# Editing an antibody Fv against the sensor protein CitS

A loop methionine, surrounded in the starting complex by side chains from both antibody chains, is the most distinctive residue of this site on the sensor protein CitS of *Halalkalibacterium halodurans*. Around it lies a surface of strands and loops rich in aspartate and glutamate. All structures and binding changes described here are computed, and none is confirmed by experiment.

Target sequence: AQTHEFSNKLNTISGFLQLGKIDEAVDFIQKERKIQQEWIHFFIERVNDPTVSAVLLGKISQAQELGIDVDIDPSSQLLTPLQERQQELLVTMIGNLLENAFDALLASGIENKKIYISFTDMGDDFIFEVEDNGPGIPPQLMESIFEEGFSTKEGTHRGFGLALVKKAVHELGGAIFLEEGELGGACFVLTIPKHE

Starting Fv: VH: EVQLVESGGGLVQPGGSLRLSCAASGFTFSNYAIHWVRQAPGKGLEWVARISWRGGYTRYADSVKGRFTISADTSKNTAYLQMNSLRAEDTAVYYCARGGFRYPLDYWGQGTLVTVSS VL: DIQMTQSPSSLSASVGDRVTITCRASQSIYSYVAWYQQKPGKAPKLLIYAASSLESGVPSRFSGSRSGTDFTLTISSLQPEDFATYYCQQYYSWPLTFGQGTKVEIK

The two are predicted to dock like this:
Amino acid sequence: AQTHEFSNKLNTISGFLQLGKIDEAVDFIQKERKIQQEWIHFFIERVNDPTVSAVLLGKISQAQELGIDVDIDPSSQLLTPLQERQQELLVTMIGNLLENAFDALLASGIENKKIYISFTDMGDDFIFEVEDNGPGIPPQLMESIFEEGFSTKEGTHRGFGLALVKKAVHELGGAIFLEEGELGGACFVLTIPKHE
Amino acid sequence: EVQLVESGGGLVQPGGSLRLSCAASGFTFSNYAIHWVRQAPGKGLEWVARISWRGGYTRYADSVKGRFTISADTSKNTAYLQMNSLRAEDTAVYYCARGGFRYPLDYWGQGTLVTVSS
Amino acid sequence: DIQMTQSPSSLSASVGDRVTITCRASQSIYSYVAWYQQKPGKAPKLLIYAASSLESGVPSRFSGSRSGTDFTLTISSLQPEDFATYYCQQYYSWPLTFGQGTKVEIK
């Protein structure tokens, strides 16, 4: 997946250079670096855990390659230190929630694929939300989506992704909820107590 | 110094339209959201709408959904509330405030009065 | 929508009194409660966030606490400048909702 998008960018740069359009090639490279730098700057200010930052940056990059527009609520913050086990499980949960959103959006066939991420540490709990503008989850399936091997009749989920999230958040004394979002798709909310 | 200044309030007939502005300064507004909160005369506070600067994500109270549109112009550091199909119950002082995802409304403007009357 | 039920609607107290205002959420909102002070003709001012954290520049006579879904604002020794209306607000879930307000009159 990354190879195709990377190759396209190299071809664009090569094309500008072959046509003698040096300034255009430089502008293209600078635009790509500026987008990366804006996300890095955000995470330096707002996320005090480098492992969580790396997972989020990696998933944002992956989403860009998949044609999925990802944004993060600008007031999001994770400045409270994570215990080692919290960090390990949170990274797993974030990764699986985002992969679930990618899978749902890619299977859906909608054109303007969007994901909105929000998180905070301002209360007694860490809270993470991942919302997409995909097909959503019918109410009758809400408990079933967390079972191992769950798959919809029209698509293949990873079978274990949401089940792993539920197990992980339970180990931390937290919970996962499915809520209504303004994007029209699924909105998963994780709550994790800061102290056990 | 963080400042929020509302403008654009006034008298308008039912069914009319009005656009409010919230000029922000003294902070990196791309890291926050702007909210509108209203207060009818002699009444309490009611949250109306919110926009994040990054990505332009919006949320609305049910009482205004479909009639009001919140927007932002980053080049002018200004948020807007377009109010259409106004009704008498929309009469209020409208405040803009800085906030975010599970983040308190930590700075407020002075408010601008909107009166919807025949 | 999460209801915030605030009480009392008004109270009268003397300078130096301890004042307690309560707010009950209709469901769990964790610690995502703010308290605001509003003086006549002015915008609200944030006093307390995250149920118990004091906003910068707010006098230490103000404090907040949480017990389950019950939240309390306390003014330990009421001062003349504390005449105002006080609002609780949940900011856990959309839409954001406020309590009805408590008018504090100083006598």

Numbering runs sequentially along each chain rather than following an antibody scheme. Binder residues are labelled heavy or light. Each round edits the baseline, the best design so far, and is compared with it.

## Round 1

Heavy Arg54Ser, light Ala50Tyr and light Glu55Gln together score below the starting design. In the baseline, heavy Arg54 of CDR-H2 rests against target Trp39 and Asp71, light Ala50 grazes target Met122, and light Glu55 has no lasting contact. Serine may sacrifice packing and tyrosine may crowd the methionine, but the variant cannot be placed reliably enough to tell. The edits are dropped.

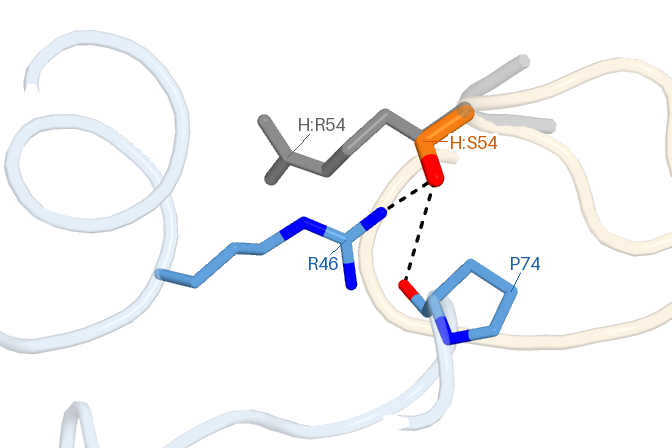
Heavy Arg54Ser near target Arg46 and Pro74, with the old binder laid onto the new pose; close-ups show the old side chain in gray, the new in orange and target residues in blue. The close-ups each come from a single predicted structure, whose polar contacts are dashed; the discussion ignores those that don't recur across predictions.

## Round 2

Pairing heavy Asn31Arg with heavy Arg54Ser is predicted to weaken binding, so the baseline stands. Heavy Asn31 of CDR-H1 hydrogen-bonds to target Glu45 and makes a backbone hydrogen bond with target Arg46. An arginine here could disturb those bonds and bring like charges together, although no dependable model of the complex shows this.

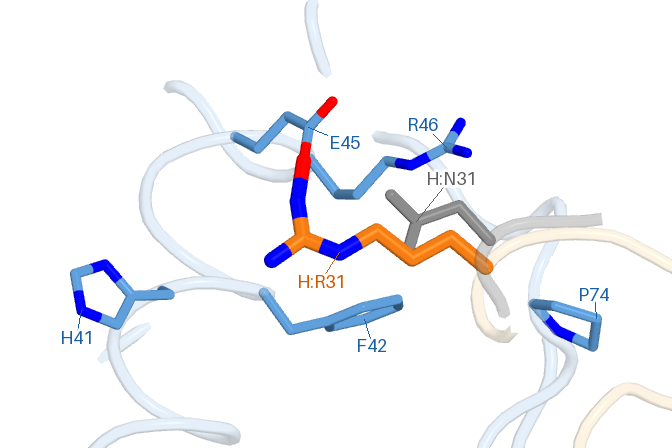
Heavy Asn31Arg with target His41, Phe42, Glu45, Arg46 and Pro74.

## Round 3

With heavy Arg54Ser, light Glu55Gln and light Trp94Tyr, computed binding goes down, and nothing is kept. Neither light residue steadily touches the target in the baseline, and the variant's placement is uncertain. Lost heavy Arg54 packing is a possible common thread so far, but that edit has always come with others.

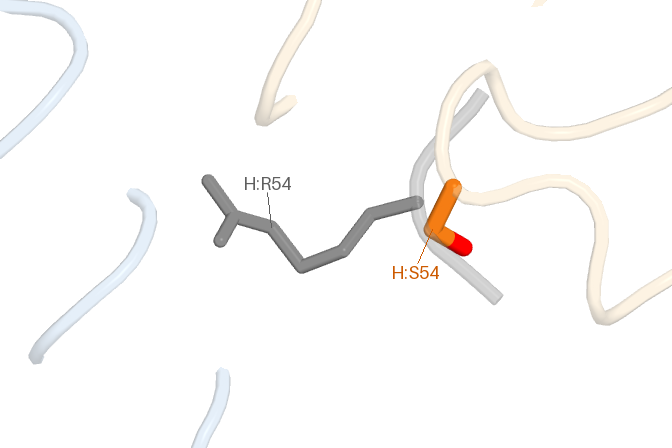
Heavy Arg54Ser, with the old binder laid onto the new pose and no target residue close enough to draw.

## Round 4

The combination of heavy Ala33Tyr, heavy Arg54Ser and light Glu55Gln scores far above the baseline and replaces it. Heavy Ala33 of CDR-H1 has no stable contact, whereas tyrosine lies against target Asp73 and hydrogen-bonds to it. Heavy Ser54 only brushes target Pro74, and light Gln55 stays out of contact.

The surrounding interface rearranges. Heavy Arg50 moves its salt bridge from target Asp73 to Glu182, heavy Tyr57 also meets Glu182, and heavy Arg102 gains a salt bridge to target Glu179. Heavy Arg50 and Ser52 lose their hydrogen bonds to target Tyr116. Because the other two edits also appear in rounds 1 and 3, the tyrosine is the likeliest contributor, though it is not isolated.

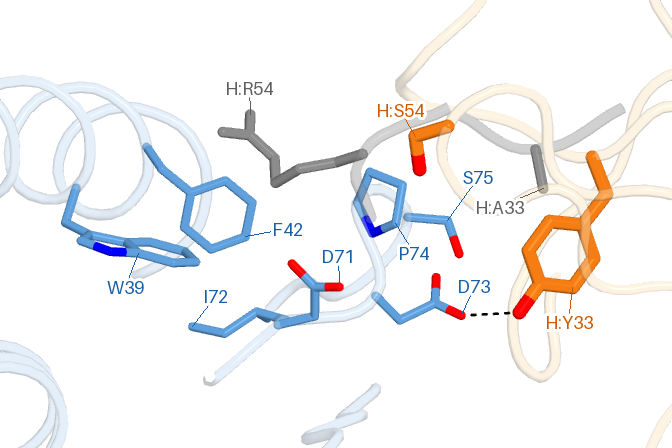
Heavy Arg54Ser and Ala33Tyr with target Trp39, Phe42 and Asp71 through Ser75.

## Round 5

Heavy Tyr33Ala, heavy Gly56Lys and light Gln55Glu are expected to reduce affinity sharply and are discarded. Alanine removes the ring and hydroxyl available to target Asp73, while the other two positions have no persistent contacts to lose. This fits a role for heavy Tyr33, but without a trustworthy bound structure, harm from the lysine cannot be excluded.

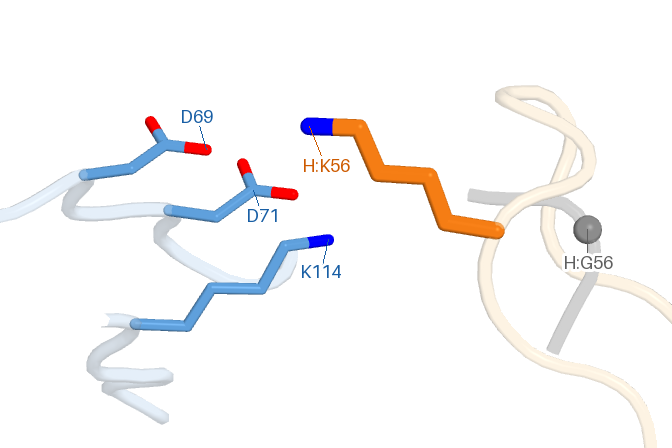
Heavy Gly56Lys with target Asp69, Asp71 and Lys114.

## Round 6

Heavy Asn31Ser with heavy Tyr33Ala is predicted to be strongly deleterious, leaving the baseline unchanged. The binding mode is again unresolved. Heavy Asn31 only skims target Pro74 and Ser75 in the baseline, so losing the tyrosine's hold on target Asp73 is the more plausible cause.

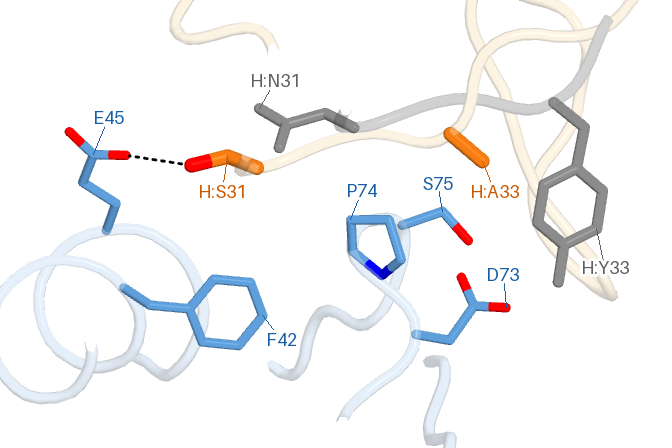
Heavy Asn31Ser and Tyr33Ala with target Phe42, Glu45, Asp73, Pro74 and Ser75.

## Round 7

A variant carrying heavy Tyr33Ala, Ser54Asn and Gly55Ser scores below the baseline and is set aside. Heavy Ala33 scarcely reaches target Pro74 and Ser75, heavy Asn54 has no steady partner, and heavy Ser55 settles against target Asp71.

Part of the starting arrangement returns: heavy Arg50 leaves target Glu182 for Asp73, and heavy Asn31 regains its bonds to target Glu45 and Arg46. Heavy Phe101 loses a backbone hydrogen bond to target Ser75. This suggests that heavy position 33 helps set how neighbouring loops meet the target.

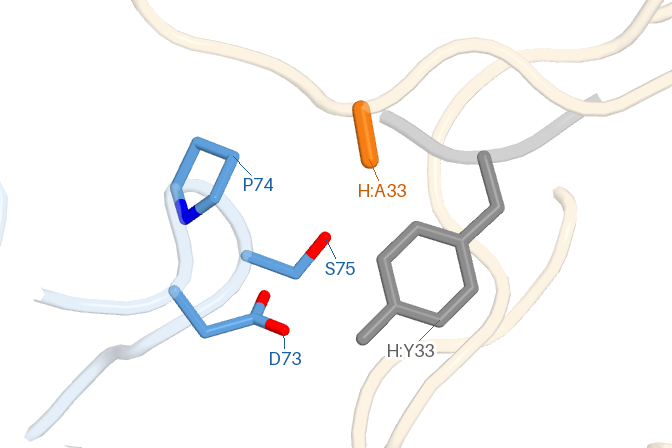
Heavy Tyr33Ala with target Asp73, Pro74 and Ser75.

## Round 8

Heavy Asn31Asp and heavy Tyr33His are together predicted to strengthen binding, and both are carried forward. Histidine preserves the packing and hydrogen bond with target Asp73, so a smaller polar ring appears sufficient. Heavy Asp31 turns a marginal contact into a salt bridge with target Arg46.

Nearby, heavy Ser52 bonds to target Tyr116, heavy Tyr57 bonds to target Asp71, and heavy Ser54 closes onto target Pro74. Either edit, or both, may account for the gain.

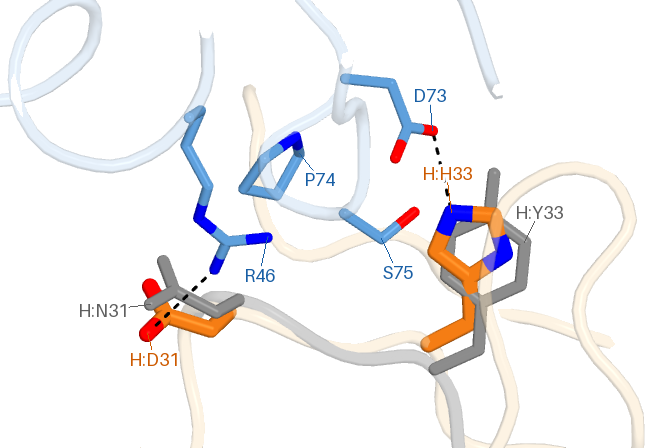
Heavy Tyr33His and Asn31Asp with target Arg46, Asp73, Pro74 and Ser75.

## Round 9

After heavy His33Asn, heavy Arg50His and light Ser31Tyr, computed binding goes down steeply, and the baseline is retained. Each edit replaces an engaged residue: heavy His33 holds target Asp73, heavy Arg50 pairs with target Glu182, and light Ser31 of CDR-L1 sits against target Asp124 and bonds to its backbone. Losing a ring, losing a positive charge or adding bulk beside a loop could each hurt. The variant has no reliable pose to distinguish these explanations.

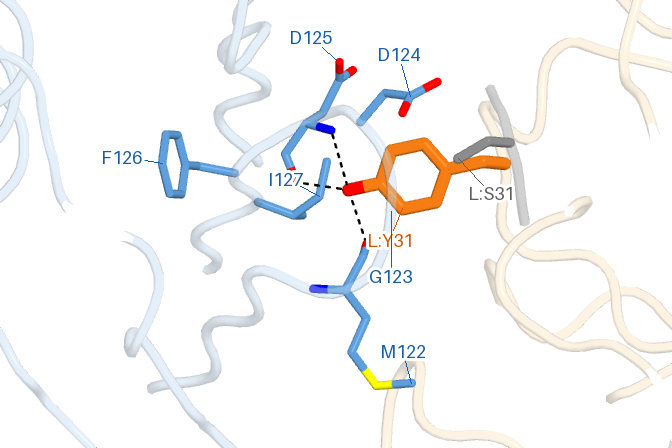
Light Ser31Tyr with target Met122 through Ile127.

## Round 10

Heavy Asp31Asn, light Tyr91His and light Leu96Tyr score slightly above the baseline and are adopted. The salt bridge to target Arg46 disappears, which suggests it is dispensable. In CDR-L3, light His91 gains a glancing contact with target Met122, while light position 96 remains out of contact.

Heavy Tyr103 of CDR-H3 now packs against target Ser75 and hydrogen-bonds to its backbone and to target Gln77. The light edits may therefore act indirectly, by adjusting that neighbouring loop.

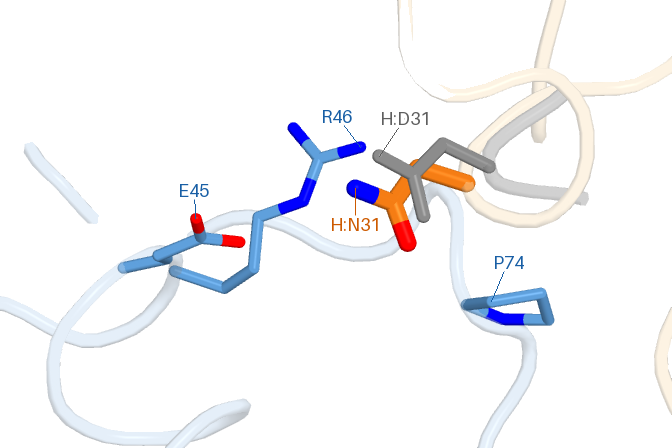
Heavy Asp31Asn with target Glu45, Arg46 and Pro74.

## Round 11

Heavy Tyr103Trp plus heavy Leu105Phe is predicted to be neutral and is not kept. Tryptophan still covers target Ser75 and Met122 but lacks the tyrosine's hydrogen bonds. Neither side chain at heavy position 105 engages the target. New bonds involving backbone atoms, from heavy Ser54 to target Ile72 and Tyr116 and from heavy Thr58 to target Glu182, may offset the loss.

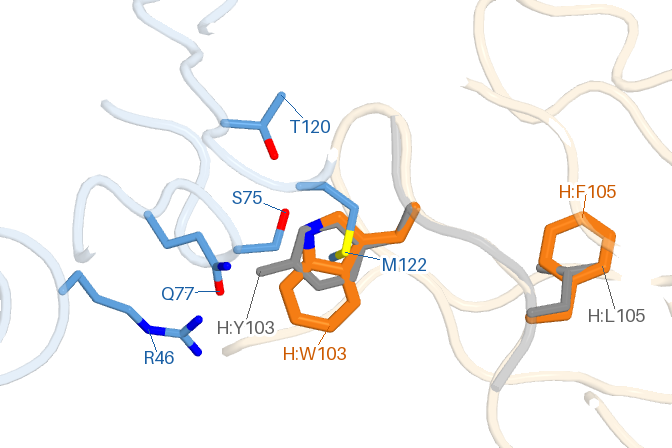
Heavy Tyr103Trp and Leu105Phe with target Arg46, Ser75, Gln77, Thr120 and Met122.

## Round 12

Heavy Trp53Pro, light Gln55Glu and light Trp94Arg leave computed binding about the same, and the baseline stays. The first two positions lack steady contacts before and after. Light Arg94 forms salt bridges with target Glu129 and Glu182, where tryptophan only grazes the latter. Elsewhere, heavy Tyr103 loses its packing against target Ser75. The new charge pairs may do little more than repay the cost of stripping water from them.

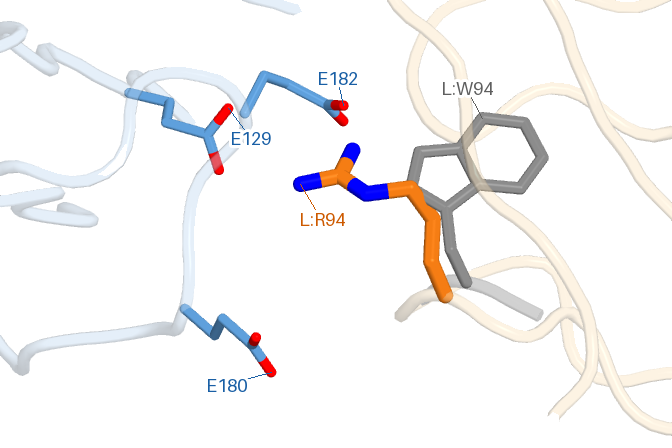
Light Trp94Arg with target Glu129, Glu180 and Glu182.

## Round 13

The single edit light Ser53Lys scores about level with the baseline and is not adopted. From a previously uninvolved CDR-L2 position, lysine reaches the backbone of target Met122 and donates a hydrogen bond. It also approaches target Lys194, and repulsion between the two may cancel the benefit.

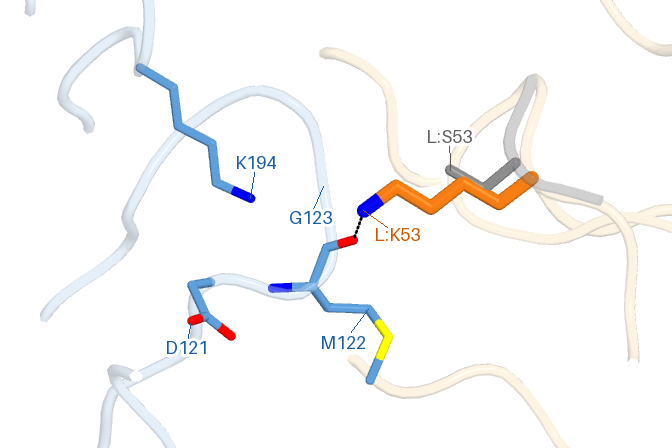
Light Ser53Lys with target Asp121, Met122, Gly123 and Lys194.

## Round 14

Heavy Tyr103Trp with light Ser93Tyr is expected to enhance affinity, and the pair enters the baseline. As in round 11, tryptophan keeps the packing against target Ser75 and Met122 without the hydrogen bonds. Light Tyr93, unlike serine, reaches the target, lying against Glu179 and bonding to the backbone of Glu180. Heavy Arg59 also gains a bond to the backbone of target Gly181.

Given the neutral result in round 11, closer engagement of this acidic loop is a reasonable explanation, although neither edit is tested alone.

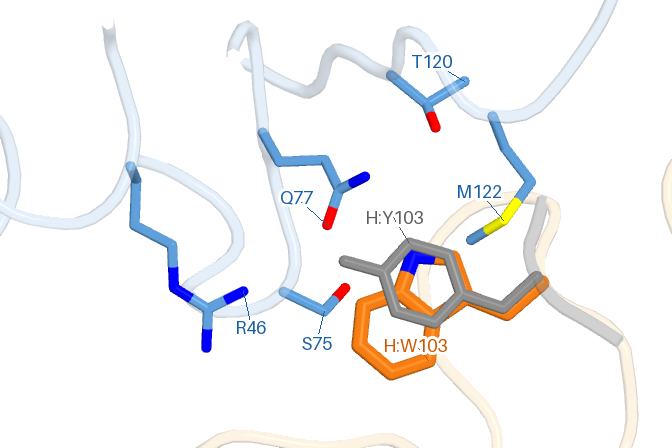
Heavy Tyr103Trp with target Arg46, Ser75, Gln77, Thr120 and Met122.

## Round 15

Heavy Asn31Asp and Gly55His are predicted to be neutral together, so neither is retained. Aspartate restores the salt bridge to target Arg46. Histidine bonds to target Asp71, which glycine hardly reaches, and packs against it and target Tyr116. However, heavy Arg50 and Tyr57 lose their contacts with target Glu182, so the variant seems to trade one set of interactions for another.

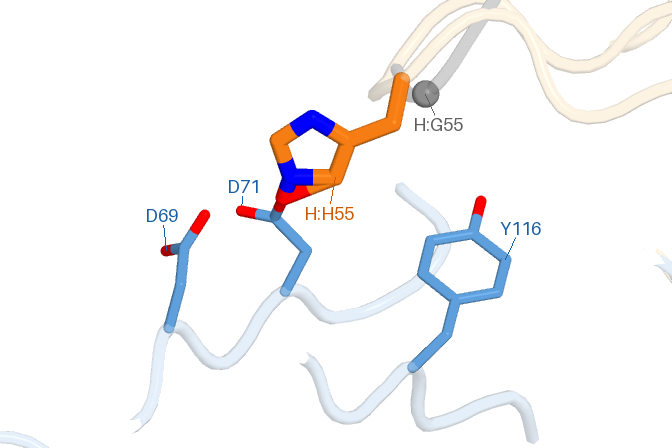
Heavy Gly55His with target Asp69, Asp71 and Tyr116.

## Round 16

Light Tyr93Asn alone is expected to leave affinity essentially unchanged, and tyrosine stays. Asparagine hydrogen-bonds to target Glu179, replacing the ring's packing there and its bond to the backbone of target Glu180. An aromatic side chain thus appears unnecessary if a polar one can reach this loop.

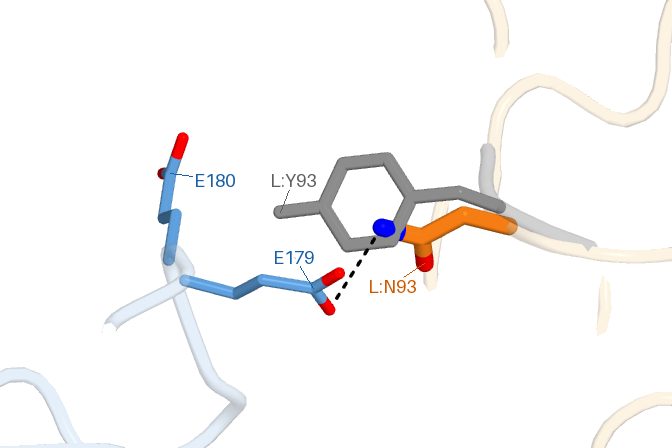
Light Tyr93Asn with target Glu179 and Glu180.

## Round 17

With heavy Asn31Asp, Gly55His and Phe101Tyr, computed binding holds steady, and the baseline is kept. Heavy His55 again bonds to target Asp71, but heavy Asp31 forms no salt bridge this time. Heavy Tyr101 preserves most of the phenylalanine's contacts and adds a hydrogen bond to target Glu129, while no longer packing against target Ile127. Light Tyr30 and Tyr32 also lose packing against target Asp125 and Met122, respectively, which may balance the polar gains.

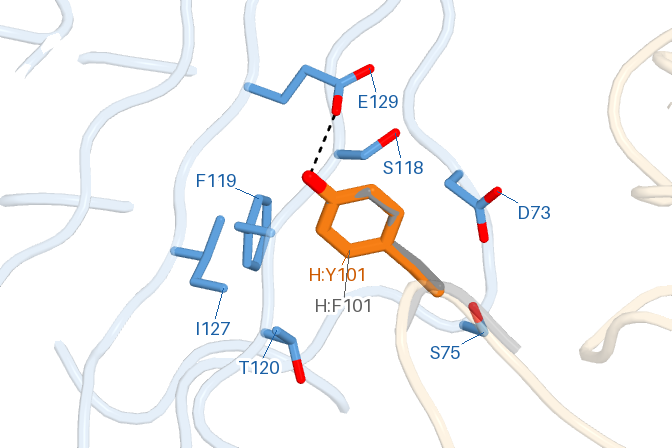
Heavy Phe101Tyr with target Asp73, Ser75, Ser118, Phe119, Thr120, Ile127 and Glu129.

## The resulting design

The round 14 design is the best overall, scoring far above the start with a confidently predicted interface. It carries heavy Ala33His, Arg54Ser and Tyr103Trp, and light Glu55Gln, Tyr91His, Ser93Tyr and Leu96Tyr.

Final Fv: VH: EVQLVESGGGLVQPGGSLRLSCAASGFTFSNYHIHWVRQAPGKGLEWVARISWSGGYTRYADSVKGRFTISADTSKNTAYLQMNSLRAEDTAVYYCARGGFRWPLDYWGQGTLVTVSS VL: DIQMTQSPSSLSASVGDRVTITCRASQSIYSYVAWYQQKPGKAPKLLIYAASSLQSGVPSRFSGSRSGTDFTLTISSLQPEDFATYYCQQHYYWPYTFGQGTKVEIK

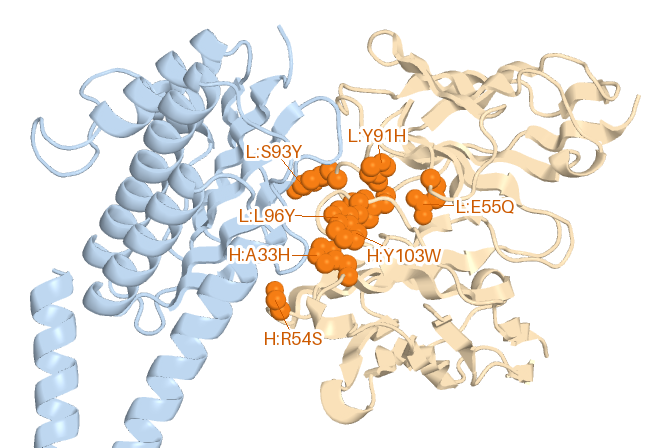
The whole final complex, with the target pale blue, the binder pale orange and side chains that differ from the start as orange spheres.

## What CitS wants from a binder

The predictions most clearly favor a hydrogen-bonding ring, histidine or tyrosine, at heavy position 33 against target Asp73. They also favor a polar side chain at light position 93 that reaches target Glu179, with tyrosine and asparagine scoring alike.

In the modelled interface, heavy Phe101 lies across the target strands bearing Ser118 to Thr120, Ile127 and Glu129. Heavy Trp103 and Pro104 and light Tyr32, Tyr49 and Ala50 supply aromatic and nonpolar surface around target Met122. Heavy Arg50, Arg59 and Arg102 provide positive charge for target Glu129, Glu179, Glu180 and Glu182. These roles rest mainly on contacts rather than isolated edits.

The predictions disfavor returning heavy position 33 to alanine. Asparagine there, histidine at heavy 50, arginine at heavy 31, lysine at heavy 56 and tyrosine at light 31 or 50 also warrant caution, though each appears only alongside other edits. Extra salt bridges or hydrogen bonds bring no dependable predicted gain, particularly when they displace existing contacts or put like charges together.